Fitting a minibinder to a bacterial DNA methyltransferase

A protein surface that mixes greasy side chains with charged ones poses a chemical dilemma: covering the greasy parts sheds water favorably, while covering a charge is costly unless it finds a partner. This site on a DNA methyltransferase from Bacillota is such a surface, a helical stretch of tyrosines, leucines and methionines bordered by charged loops.

The target sequence: MRSIVSYKERGNFGNNKYRGNATGKLLIDLHKVYKFSEISDYMSGSFTTRDVGKELNIKTHCYDLNNGFDLIEDDIKERNKFIYWHPPYWDIIKYSGFMYGNKPLKNDLSHIKDYKEFIRALNYCLSKQYASLKLGGRMAILMADVKKNKKLYSMLLDMNKLGTIEQIVIKEQLNCFSNNKQYSNENFIRIAHEYCLILRKDEPYLLSYMITKRGYMDLRNSLKITWKDL

The starting binder, a helical protein of 87 residues: MTIEELLERIKTKELTDEEAELLAKLIYEEFKSESGSLKDFKEFTKFLYKNVKREVEDGDIKSEMMKKNSYKAIKYMMKVVKENEKQ

In silico complex, binder last:
């Protein structure tokens, strides 16, 4: 696996939906490198991680807000060796209108109005998952930048970094929605990639507490997060 | 001494009662400087204890000295909580 990856996202590849999914291909490649025997995903969404786990014959612990697991409020029970985390991106899926069908649930990070509040909630979720790692355990975090009003908002730059940064993998986006706005904005550089940040827990949690303390304190303020009206 | 310097001592040296108390007070002062409440500090202390206990049980904290230092630091953090709850 190299630090820049590109996956073809279209088309069915036989009868297995995750094989056409860029996230599924990323997880397969990460497994080739790290050879984890089990994986947890606390915001699993479409259950791609579960499907990949079946293909690889590994144990999975997959959770989602729509299936009764609130990463902000609920305790993590696992002692993890590998976590895959694909959090919602700020302000990309802003409306729960007709296309999405449902009103947002409590603590749905995609509906946080303020960017600083979003980053604080993200940092809290990071801290909880990192604390659940055994020593030598890893997190693979898929993130993206967002442009709004000609300003770049970078989750990678603004999120806390816990433990050892082992790698940043650049994942090319072949079908990025930002590519469709080319003619209205001269002097516009399009976002064409995502980041996969690999963190490793090399020290016991106490020695990292300054970073985790800050993330935990940000949650106390984030309990007063301004949510979008439903 | 800084929080970072005291944390490095946890790795290699027996933490004295005075050092553990200083560390606890410095952490609490940092919570207050960032508009953190006593309740926030108490909940962080409990969360930290839970994770240290799990790491000891998992064998991730193997050194008896580091185990002892970790629990001593948490003991003095809880002492700071109790002292400030009387106000």
């Amino acid at each position: 696996m190299r630090s820049i990856v590109s996956y073809k996202e279209r088309g069915n590849f036989g009868n297995n939906k995750y094989r056409g999914n860029a996230t599924g291909k990323l997880l397969i490649d990460l497994h080739k490198v790290y050879k984890f025997s089990e994986i947890s995903d606390y915001m699993s969404g479409s259950f791609t991680t579960r499907d990949v786990g079946k293909e690889l014959n590994i144990k999975t612990h997959c959770y989602d807000l729509n299936n009764g697991f609130d990463l902000i409020e609920d305790d993590i029970k696992e002692r993890n060796k590998f976590i895959y985390w694909h959090p919602p991106y700020w302000d990309i899926i802003k409306y729960s209108g007709f296309m999405y069908g449902n009103k947002p649930l409590k603590n749905d990070l995609s509906h946080i109005k303020d960017y600083k509040e979003f980053i604080r909630a993200l940092n809290y979720c990071l801290s909880k998952q990192y604390a659940s790692l055994k020593l030598g355990g890893r997190m693979a975090i898929l993130m993206a930048d967002v442009k709004k009003n000609k300003k770049l908002y970078s989750m990678l730059l603004d999120m806390n970094k816990l433990g050892t940064i082992e790698q940043i993998v650049i994942k090319e986006q072949l079908n990025c929605f930002s590519n469709n706005k080319q003619y209205s904005n001269e002097n516009f550089i399009r976002i064409a990639h995502e980041y996969c940040l690999i963190l490793r827990k090399d020290e016991p949690y106490l020695l990292s507490y300054m970073i985790t303390k800050r993330g935990y304190m940000d949650l106390r303020n984030s309990l007063k997060i301004t949510w979008k009206d439903l | 001494m800084t929080i970072e310097e005291l944390l490095e001592r946890i790795k290699t040296k027996e933490l004295t009662d005075e050092e553990a108390e200083l560390l606890a007070k410095l952490i609490y002062e940092e919570f207050k400087s960032e508009s953190g409440s006593l309740k926030d500090f108490k909940e962080f202390t409990k969360f930290l204890y839970k994770n240290v206990k799990r790491e000891v049980e998992d064998g991730d904290i193997k050194s008896e000295m580091m185990k002892k230092n970790s629990y001593k630091a948490i003991k003095y953090m809880m002492k700071v909580v109790k002292e400030n709850e009387k106000q």

All structures and binding effects here come from computation, not measurement. Each mutant is built on the current lead, initially the starting binder, and its substitutions carry forward only if predicted binding improves.

For E30D/S70W, predicted binding deteriorates relative to the current lead. Both original residues only graze the target. The binder's new Asp30 hydrogen-bonds to target Tyr209 and forms a salt bridge with Lys213, while its Trp70 rests against target Leu206. However, binder Ile10 loses target Leu207, and binder Lys11 loses its salt bridge to target Glu203. These losses may outweigh the gains.

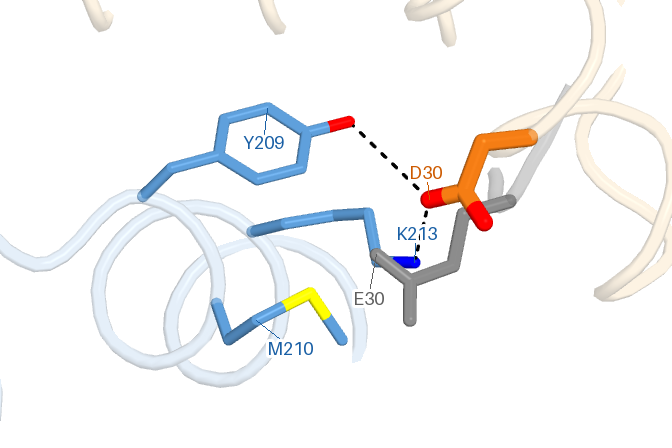
E30D beside target Tyr209, Met210 and Lys213, with the old side chain gray, the new one orange and target residues blue. Only one of the repeated predictions is pictured each time, with dashes for its possible hydrogen bonds; the text goes by what most predictions agree on, which may be fewer bonds.

If the binder takes on I3L/D58E/I61V, its engagement is expected to be impaired. Its Glu58 keeps the salt bridge to target Arg79, and its Val61 still touches target Pro204. Binder Leu3, though, gives up isoleucine's packing against target Tyr209 and Met210, a plausible but unisolated cause.

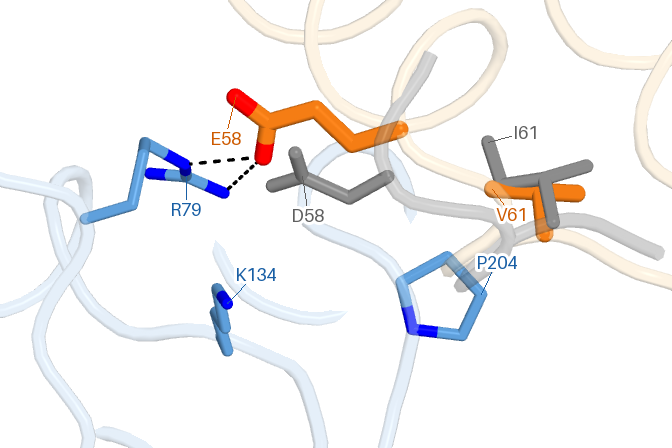
D58E and I61V with target Arg79, Lys134 and Pro204.

The mutant with I10N/F47P/L48V is a weaker predicted hit than the current lead. Binder position 10 lets go of target Leu207, position 47 leaves target Ala131, Tyr205 and Tyr216, and position 48 trades target Tyr205 and Leu206 for Tyr209. Much hydrophobic contact disappears, and proline may also distort the binder's third helix.

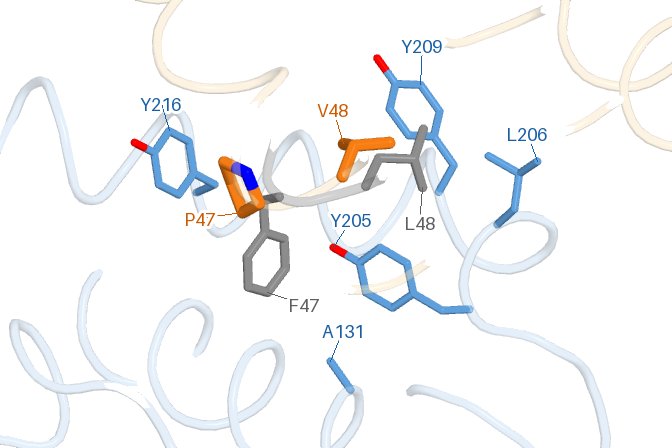
F47P and L48V with target Ala131, Tyr205, Leu206, Tyr209 and Tyr216.

Computed binding for L7I is essentially unaltered. In the binder's first helix, isoleucine keeps leucine's contact with target Tyr209 and adds Leu207. Either shape seems to suit this greasy patch, and the lead retains Leu7.

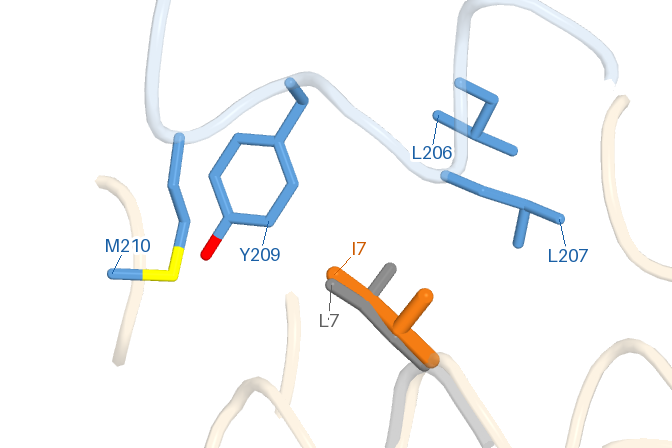
L7I with target Leu206, Leu207, Tyr209 and Met210.

After L23K/E34M/M66R, the binder is predicted to bind more loosely. Its Lys23 gains contact with target Met210, and its Arg66 touches target Leu207 as methionine did. Binder Met34 exchanges a salt bridge with target Arg214 for packing against Arg220 and Lys224. Losing that pair, or placing charges against hydrophobic residues, could be responsible, despite a new bridge from binder Glu4 to target Lys213.

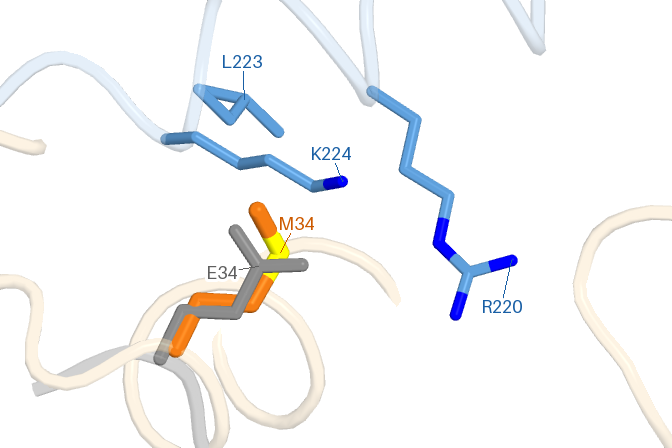
E34M near target Arg220, Leu223 and Lys224, with the old binder laid onto the new pose.

For G36Y/N51Y/E55I, predicted binding deteriorates sharply. In the lead, loop residue Gly36 makes no lasting contact and Asn51 touches target Tyr205. Binder Glu55 pairs with target Lys201, lies against Pro204 and Tyr205, and hydrogen-bonds to the Tyr205 backbone. Isoleucine cannot supply those polar interactions, but the mutant cannot be placed reliably, so its contacts are unknown.

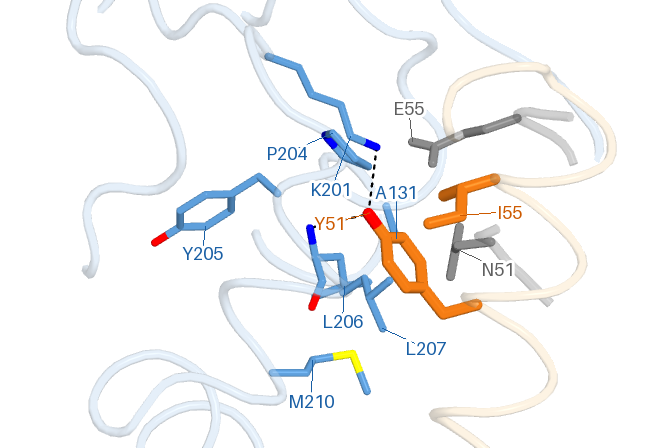
E55I and N51Y with target Lys201, Pro204 and Tyr205.

With L7S/F31W/E55W, engagement is predicted to be severely impaired. No trustworthy bound arrangement emerges. The binder again lacks Glu55, but the packing of its Leu7 against target Tyr209, and of its Phe31 against target Lys213 and Met217, is also at stake.

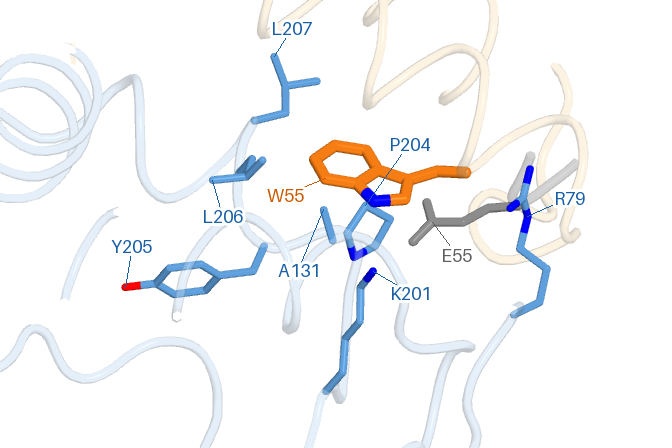
E55W with target Lys201, Pro204 and Tyr205.

The binder with L7V/E43L/N51L is predicted to be a weaker hit. Its Val7 shifts from target Tyr209 to Leu207 and Met210, its Leu43 loses glutamate's contact with target Tyr216, and its Leu51 stays on target Tyr205. Poorer coverage of the tyrosines may explain the decline.

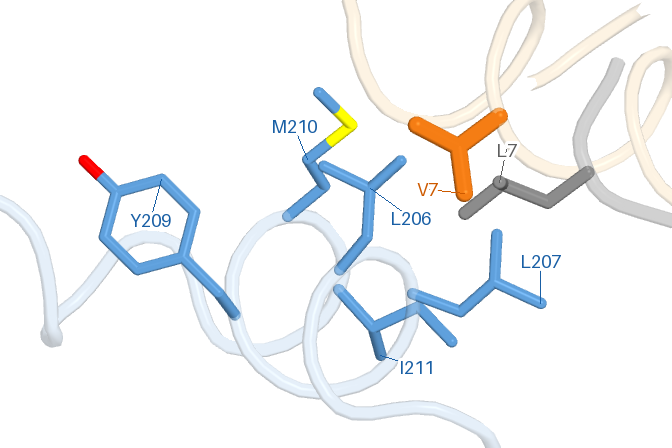
L7V with target Leu207, Tyr209 and Met210.

Computed binding for D58I is weaker. This third-helix position still touches target Arg79 but no longer forms a salt bridge with it. The negative charge appears useful, and a new contact between binder Phe44 and target Leu219 does not compensate.

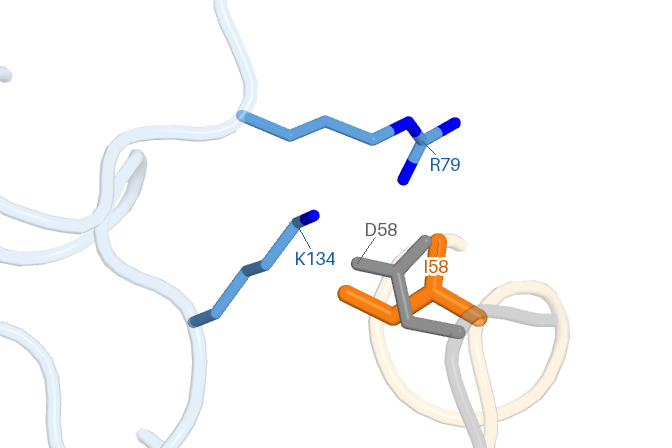
D58I with target Arg79 and Lys134.

After R9K/F47D/N51I, the binder is expected to bind about as before, so the lead stands. Its position 9 stays out of the interface. Binder Asp47 gives up phenylalanine's contacts with target Ala131 and Tyr205 but hydrogen-bonds to Tyr216. Binder Ile51, still on target Tyr205, now reaches Ala131, perhaps offsetting the missing ring.

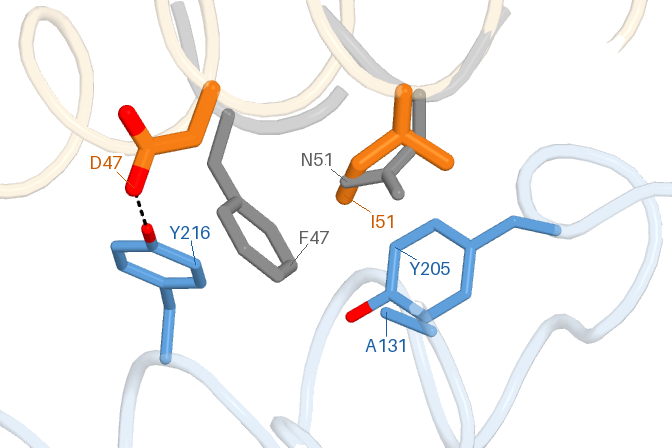
F47D and N51I with target Ala131, Tyr205 and Tyr216.

For N51E/E55M, predicted binding falls far below the current lead's, leaving no dependable model of the complex. Methionine cannot reproduce binder Glu55's bridge to target Lys201, and position 51 gains a charge where it touched target Tyr205. Either could contribute.

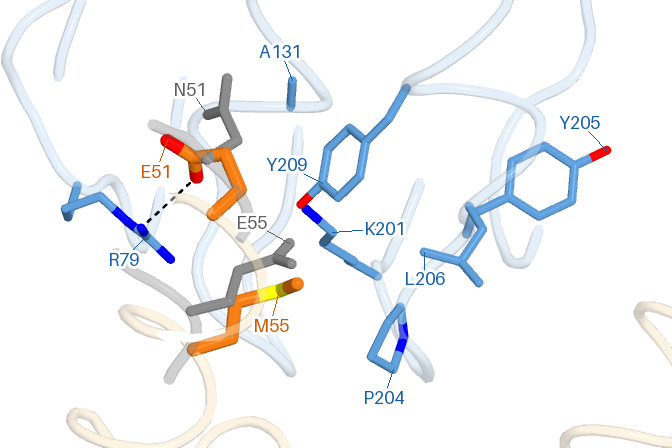
E55M and N51E with target Lys201, Pro204 and Tyr205.

If the binder takes on E55Q, its engagement is expected to be impaired. Glutamine preserves the packing against target Pro204 and Tyr205 and the backbone hydrogen bond, but loses the salt bridge to Lys201. Although binder Asp60 picks up target Lys134, this close substitution suggests that the charge itself matters.

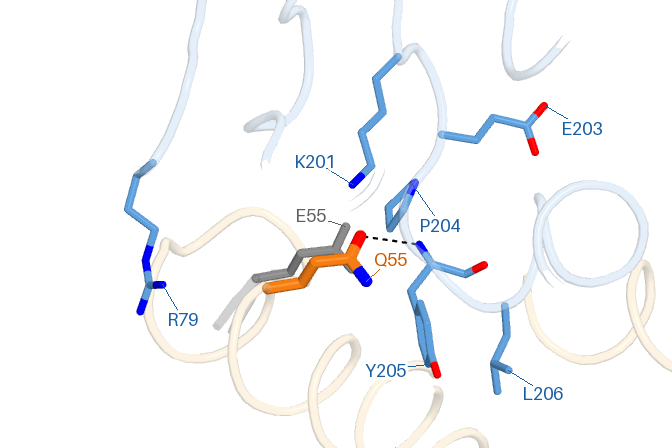
E55Q with target Lys201, Pro204 and Tyr205.

The mutant with I27M/E30D/F47D is a stronger predicted hit and becomes the current lead. In the binder's second helix, Met27 keeps isoleucine's packing against target Tyr209 and adds a hydrogen bond through its own backbone. Binder Asp30 bonds to that tyrosine and pairs with target Lys213, and binder Phe31 also reaches the tyrosine. Binder Asp47 merely brushes target Tyr205. The network around target Tyr209 may drive the gain, though no substitution earns sole credit: E30D and F47D each appeared earlier in mutants that did not improve.

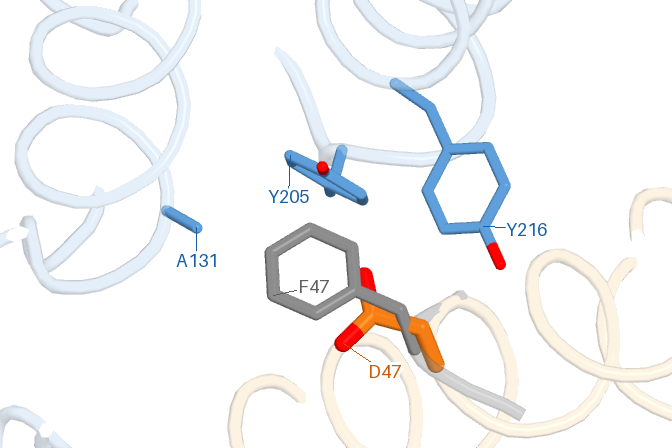
F47D with target Ala131, Tyr205 and Tyr216.

Computed binding for S70H is tighter, and the lead adopts it. Where serine in the fourth helix scarcely reached target Leu206, histidine lies against both Leu206 and Pro204. Other contacts shift: binder Glu4 gains target Met210, for example, while binder Asp40 loses its bridge to target Arg220. A modest ring may fit better than the earlier tryptophan, although that was tried in a different background.

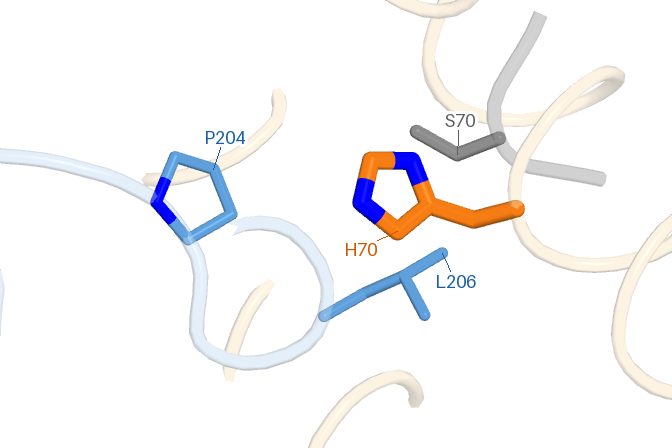
S70H with target Pro204 and Leu206.

After S35G/D40V, the binder is predicted to bind tighter, and both substitutions stay. Its loop residue Ser35 only skimmed target Asp218, and glycine makes no lasting contact. Binder Asp40 sat near that same negative residue, whereas Val40 settles against target Tyr216, as binder Glu43 now does. Trading repulsion for hydrophobic contact is a plausible explanation, though glycine may contribute.

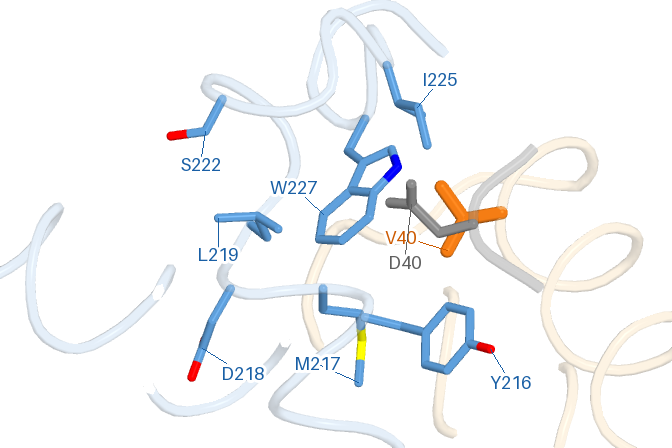
D40V with target Tyr216 and Asp218.

The best design overall carries I27M/E30D/S35G/D40V/F47D/S70H. Its interface is modelled with confidence, and it is predicted to bind far better than the starting binder.

Its sequence: MTIEELLERIKTKELTDEEAELLAKLMYEDFKSEGGSLKVFKEFTKDLYKNVKREVEDGDIKSEMMKKNHYKAIKYMMKVVKENEKQ

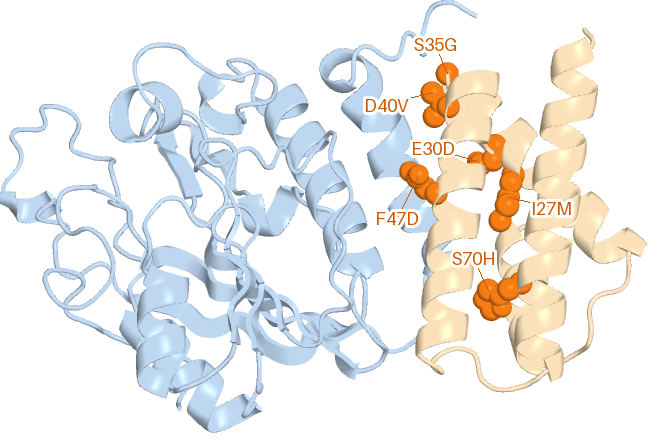
The final complex, with the target pale blue, the binder pale orange and side chains that differ from the start as orange spheres.

The predictions favor a binder that covers the target's helical stretch from Tyr205 to Met217 with hydrophobic side chains, here Ile3, Leu7, Ile10, Met27, Phe31, Val40, Phe44 and Leu48. They also favor histidine at binder position 70, against target Pro204 and Leu206. Binder position 47 need not be aromatic: in the final model, aspartate there hydrogen-bonds to target Tyr216.

Around this core, the predictions favor acids with partners: binder Glu55 with target Lys201, binder Asp58 with target Arg79 and, less certainly, binder Asp30 with target Lys213 and Tyr209. They argue against neutralizing binder position 55 or 58. More tentatively, they discourage proline in the third helix, thinner packing from the first helix, new charges against the greasy patch, and an acid facing target Asp218.